Student: The target is the PH domain of human serine/threonine-protein kinase MRCK beta: GTAYKGHVKVPKPTGVKKGWQRAYAVVCDCKLFLYDLPEGKSTQPGVIASQVLDLRDDEFSVSSVLASDVIHATRRDIPCIFRVTASLLGAPSKTSSLLILTENENEKRKWVGILEGLQS

The starting minibinder is: NPEEEEDAREMIENLLYFIEVGEEKSEIREGIEVHRDYFIKEYGDKEFAEKFYEYEMRILEEN

Tutor: All the structures and binding effects we discuss are computed predictions, not measurements.

Student: Should the binder's Y38F variant be considered a downgrade from the start?

Tutor: No, it is predicted to be a lateral move. In helix 2, either ring rests against the target's Ile71 and His72, so the hydroxyl seems dispensable in this setting. New contacts with target Lys17 elsewhere bring no net benefit. The start remains the incumbent, our best design so far.

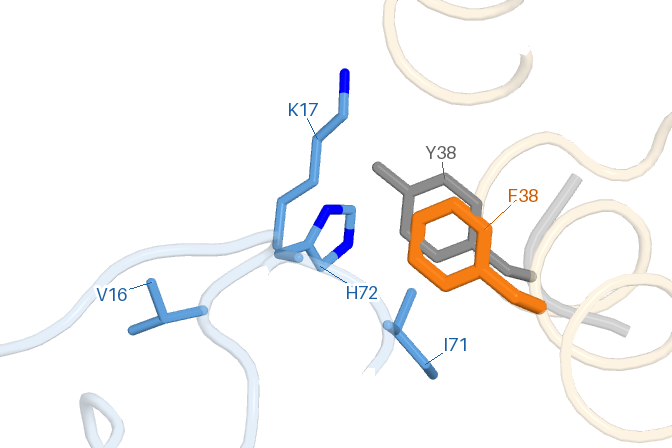
Y38F beside target Lys17, Ile71 and His72, with the old side chain gray, the new one orange and target residues blue. The close-ups each come from a single predicted structure, whose polar contacts are dashed; the text follows the consensus of the predictions, so the two can differ.

Student: Would E13D+E23D+E42D tighten or loosen the grip on the target?

Tutor: Tighten it slightly, in the prediction, making this the incumbent. Each acid keeps its charge but shortens. Binder Asp13 still meets target Arg75, loop residue 23 gives up its hold on target Leu66 and Ala67, and residue 42 loses a faint touch on target Lys17. Binder Asn14 gains a hydrogen bond to Arg75's backbone, which may compensate, but no single substitution can be credited.

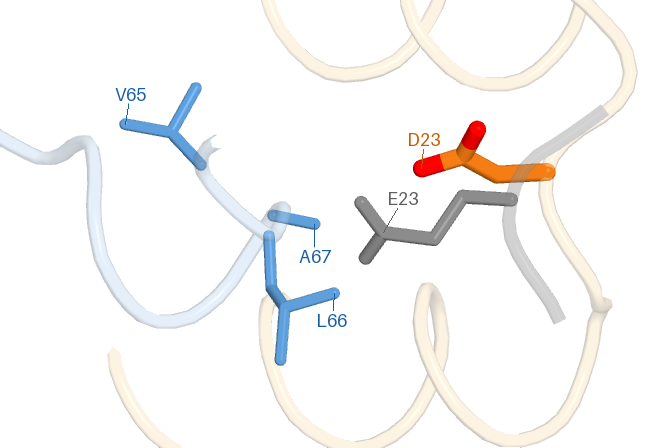
E23D with target Val65, Leu66 and Ala67.

Student: Rate D7E: helps, hurts, or neutral?

Tutor: Neutral, as modelled, so the incumbent stays. This helix 1 residue loses its salt bridge to target Lys18, while binder Glu10 picks one up. The exchange may simply cancel out.

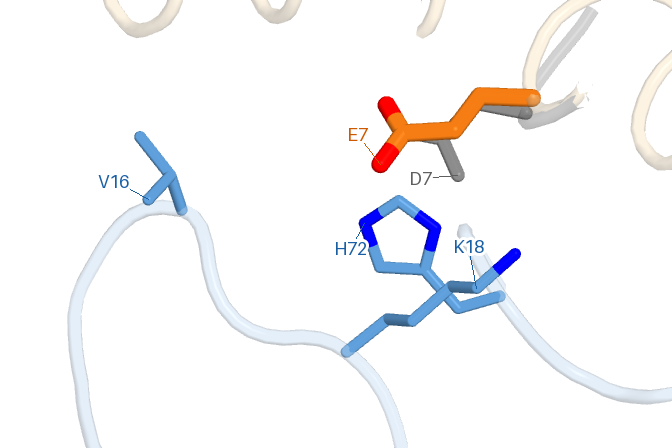
D7E with target Val16, Lys18 and His72.

Student: Does Y17N disrupt the binder's association with the target?

Tutor: Yes, predicted association suffers severely, and we keep Tyr17. Its ring extends from helix 1 across the target's Arg75, Ile78 and Pro79, a surface that small, polar asparagine probably cannot cover. The variant cannot be placed reliably on the target, so its contacts are unknown.

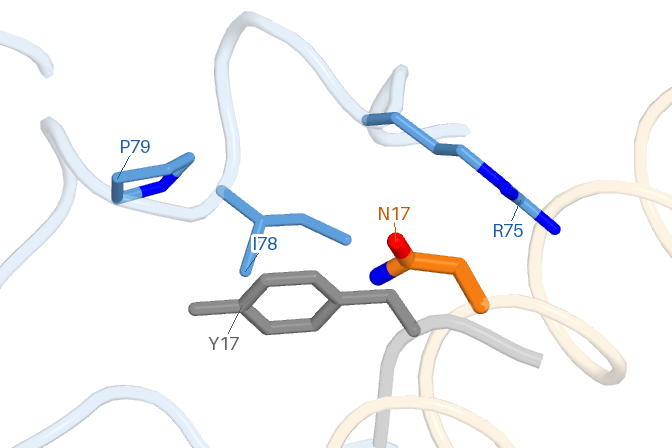
Y17N with target Arg75, Ile78 and Pro79.

Student: Is V34A something I'd regret ordering, binding-wise?

Tutor: Not really; expected binding is about the same, and the incumbent stands. Alanine in helix 2 still reaches the target's Ser68 and Ile71. Binder Met11 and His35 also settle against Ile71, while Asn14 loses its bond to the target's Arg75 backbone.

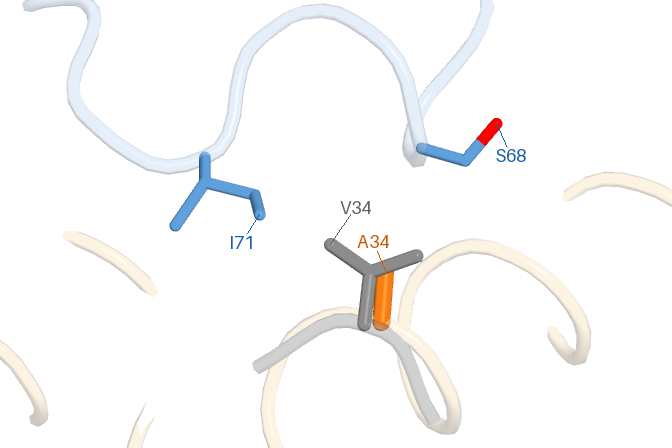
V34A with target Ser68 and Ile71.

Student: Quick sanity check on D7E+E10I+E27D: gain, loss, or wash?

Tutor: A predicted gain, and all three substitutions carry forward. Binder Glu7 keeps the salt bridge to target Lys18. Residue 10, now hydrophobic, shifts from the target's Ala73 and Thr74 to His72, and binder Asp27 leans on target Leu66, which glutamate only grazes. Isoleucine may suit the histidine ring, but its contribution isn't isolated here.

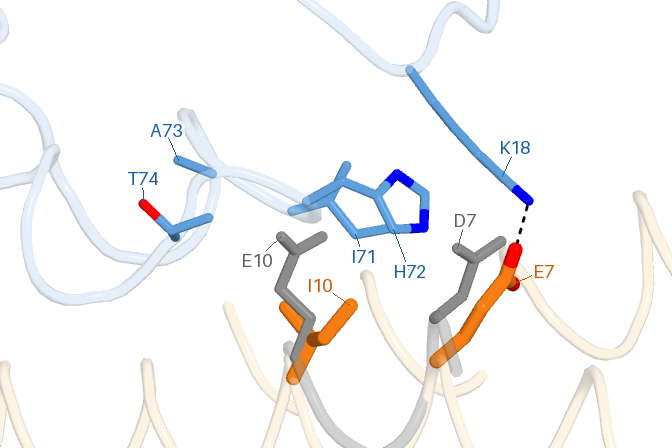
E10I and D7E with target Lys18, His72, Ala73 and Thr74.

Student: Should Y38F be considered a downgrade from this incumbent?

Tutor: Yes, it is a predicted downgrade, so Tyr38 stays. Phenylalanine retains target Ile71 and His72 and adds Lys17, but binder Glu7 trades its salt bridge with target Lys18 for a hydrogen bond to His72. That trade may be the cost. A substitution that is neutral in one background can hurt in another.

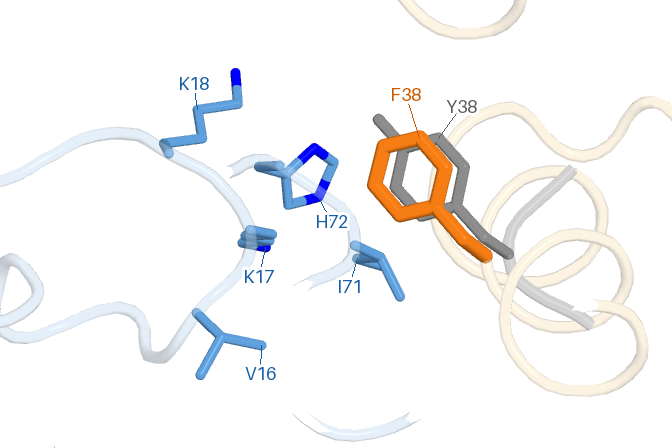
Y38F with target Lys17, Lys18, Ile71 and His72.

Student: Would I10D tighten or loosen the grip?

Tutor: Loosen it slightly, as computed, so we keep Ile10. Aspartate gives up the contact with target His72 and finds no lasting replacement, while target Lys18 pairs with binder Asp42 instead of Glu7. A short, charged side chain probably offers less surface for packing here.

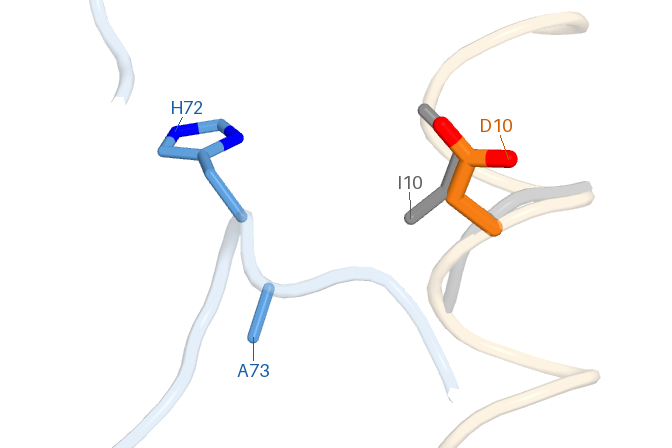
I10D with target His72 and Ala73.

Student: Rate E7D+D13E+D23E: helps, hurts, or neutral?

Tutor: It hurts predicted binding, and the incumbent holds. Binder residues 7 and 13 keep their target partners, Lys18 and Arg75, and Glu23 regains its hydrogen bond to the target's Ala67 backbone. However, binder Asp27 and His35 come away from target Leu66 and Ile71. That lost helix 2 packing may outweigh the recovered bond.

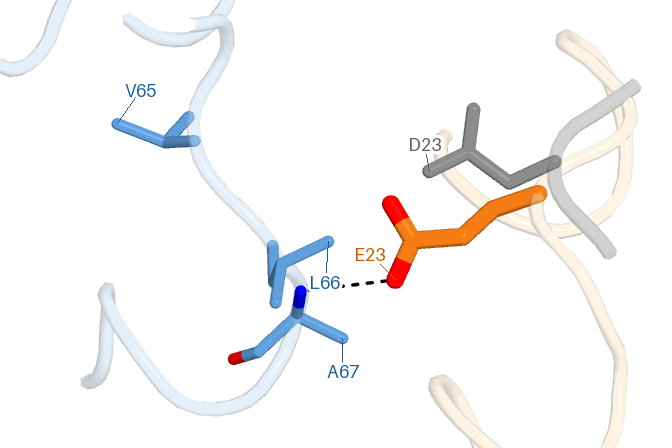
D23E with target Val65, Leu66 and Ala67.

Student: Does D27I+V34Y+D42E disrupt association?

Tutor: Yes, modelled association weakens, so none of these is kept. Binder Ile27 only skims target Leu66, where aspartate makes steady contact. Tyr34 meets the same target residues as valine, Ser68 and Ile71, and residue 42 stays disengaged. Binder Asn14 loses its bond to target Arg75's backbone. The bulky tyrosine might shift the fit, but the blame can't be apportioned.

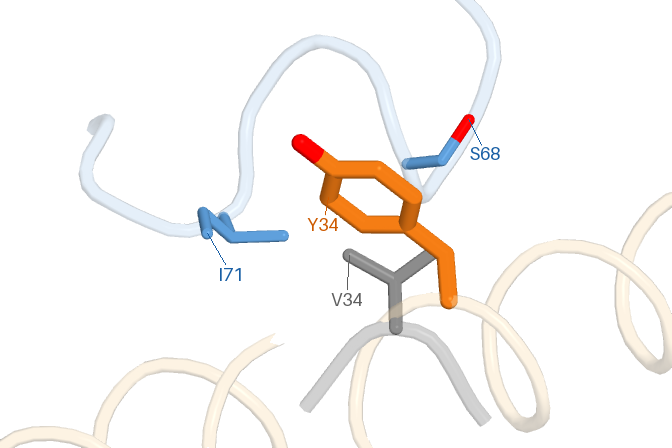
V34Y with target Ser68 and Ile71.

Student: Would I regret ordering V34A on the present incumbent?

Tutor: No, it improves predicted binding and becomes the incumbent. Ala34 keeps target Ser68 but releases Ile71, whose backbone now forms a hydrogen bond with binder Asn14. A smaller side chain may let that target loop sit more favorably. Since V34A is neutral before D7E+E10I+E27D, the benefit appears to depend on that background.

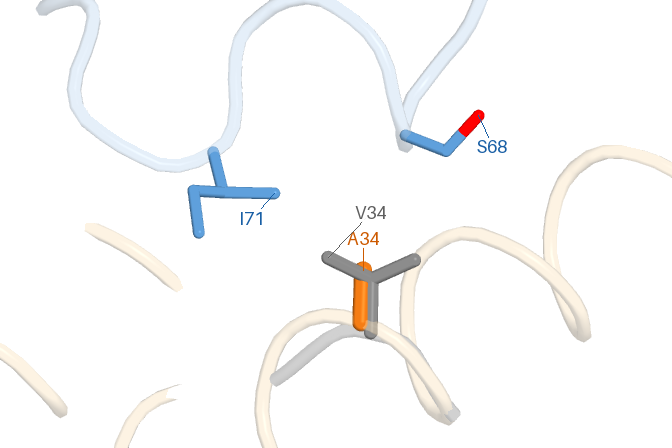
V34A with target Ser68 and Ile71.

Student: Quick check on D23V+D27W+D42W: gain, loss, or wash?

Tutor: A large predicted loss, so the aspartates stay. In the incumbent, Asp23 brushes target Val65 and Leu66, Asp27 rests on Leu66, and Asp42 has no stable partner. Hydrophobic replacements might look attractive near that patch, but the variant yields no trustworthy bound structure, so contacts can't explain the drop.

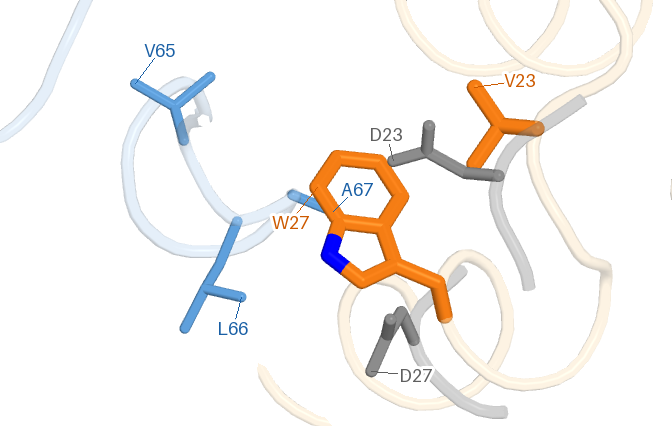
D27W and D23V with target Val65, Leu66 and Ala67.

Student: Should E20V count as a downgrade from the incumbent?

Tutor: Yes, a steep one by prediction, and we keep Glu20. From helix 1 it forms a salt bridge with target Arg75, which short, uncharged valine hardly reaches. Binder Asp13 pairs with Arg75 instead without rescuing the variant, suggesting that the placement of the charge matters.

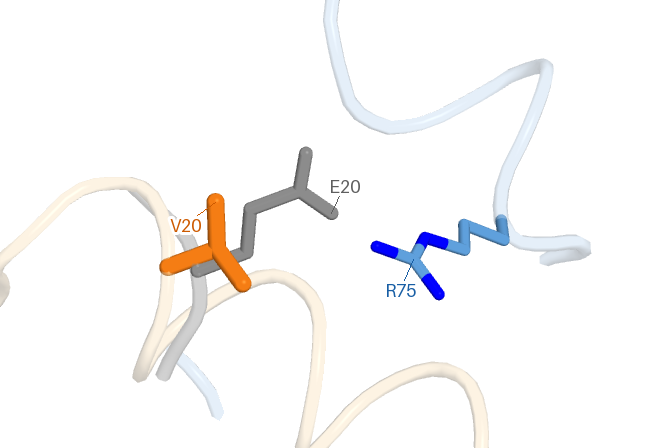
E20V with target Arg75.

Student: Would N14Q+L16D+Y38N tighten or loosen the grip?

Tutor: Loosen it greatly, as modelled, leaving the incumbent in place. Binder Gln14 preserves the hydrogen bonds to the backbone of target Val70, Ile71 and Ala73, and residue 16 remains at the fringe of target Arg75. Binder Asn38 keeps target Ile71 and bonds to Lys18 but loses His72. Binder Phe18 and Asp27 also leave target Leu66, and Asp13 leaves Arg75. Losing the ring could matter, as could putting aspartate in a helix, but these effects aren't separated.

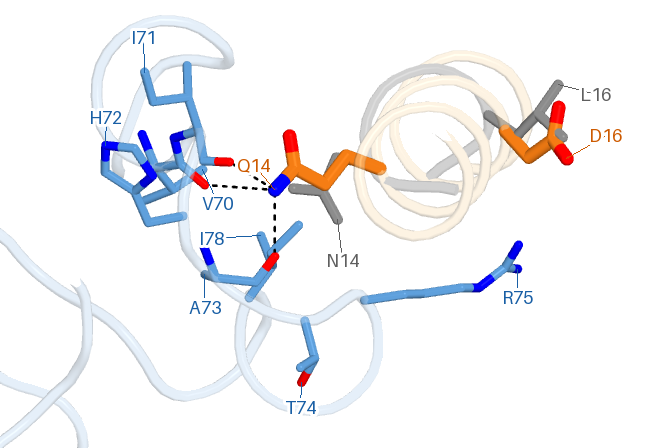
N14Q and L16D with target Val70, Ile71, Ala73, Arg75 and Ile78.

Student: Which design comes out best overall?

Tutor: The one carrying D7E+E10I+E13D+E23D+E27D+V34A+E42D, which is predicted to bind far better than the start, with a confidently modelled interface: NPEEEEEARIMIDNLLYFIEVGDEKSDIREGIEAHRDYFIKDYGDKEFAEKFYEYEMRILEEN

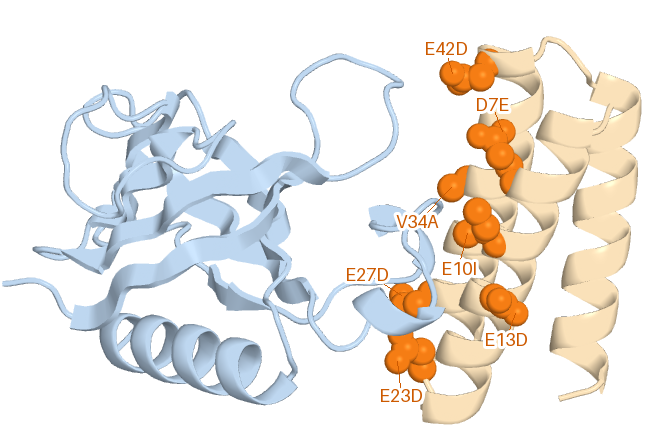
The final complex, with the target pale blue, the binder pale orange and side chains that differ from the start as orange spheres.

Student: So what does this target want from a binder?

Tutor: On helix 1, the predictions favor an aromatic Tyr17 over target Arg75, Ile78 and Pro79, and an acidic Glu20 paired with Arg75. Single substitutions support those two most strongly. Binder Asn14 supplies hydrogen bonds to the target's loop backbone, and Phe18 covers target Leu66, Ala67, Val70 and Ile78, though neither is tested alone. An acid at binder position 7 complements target Lys18, and isoleucine at 10 is slightly preferred to aspartate.

On helix 2, they favor a small Ala34 against target Ser68 and Tyr38 against target Ile71 and His72, both preferences emerging only after other substitutions. Short acids at binder positions 13, 23 and 27 do well, although that evidence comes from combinations. The predictions argue against removing the ring at 17 or the charge at 20, and against making 23, 27 and 42 hydrophobic together.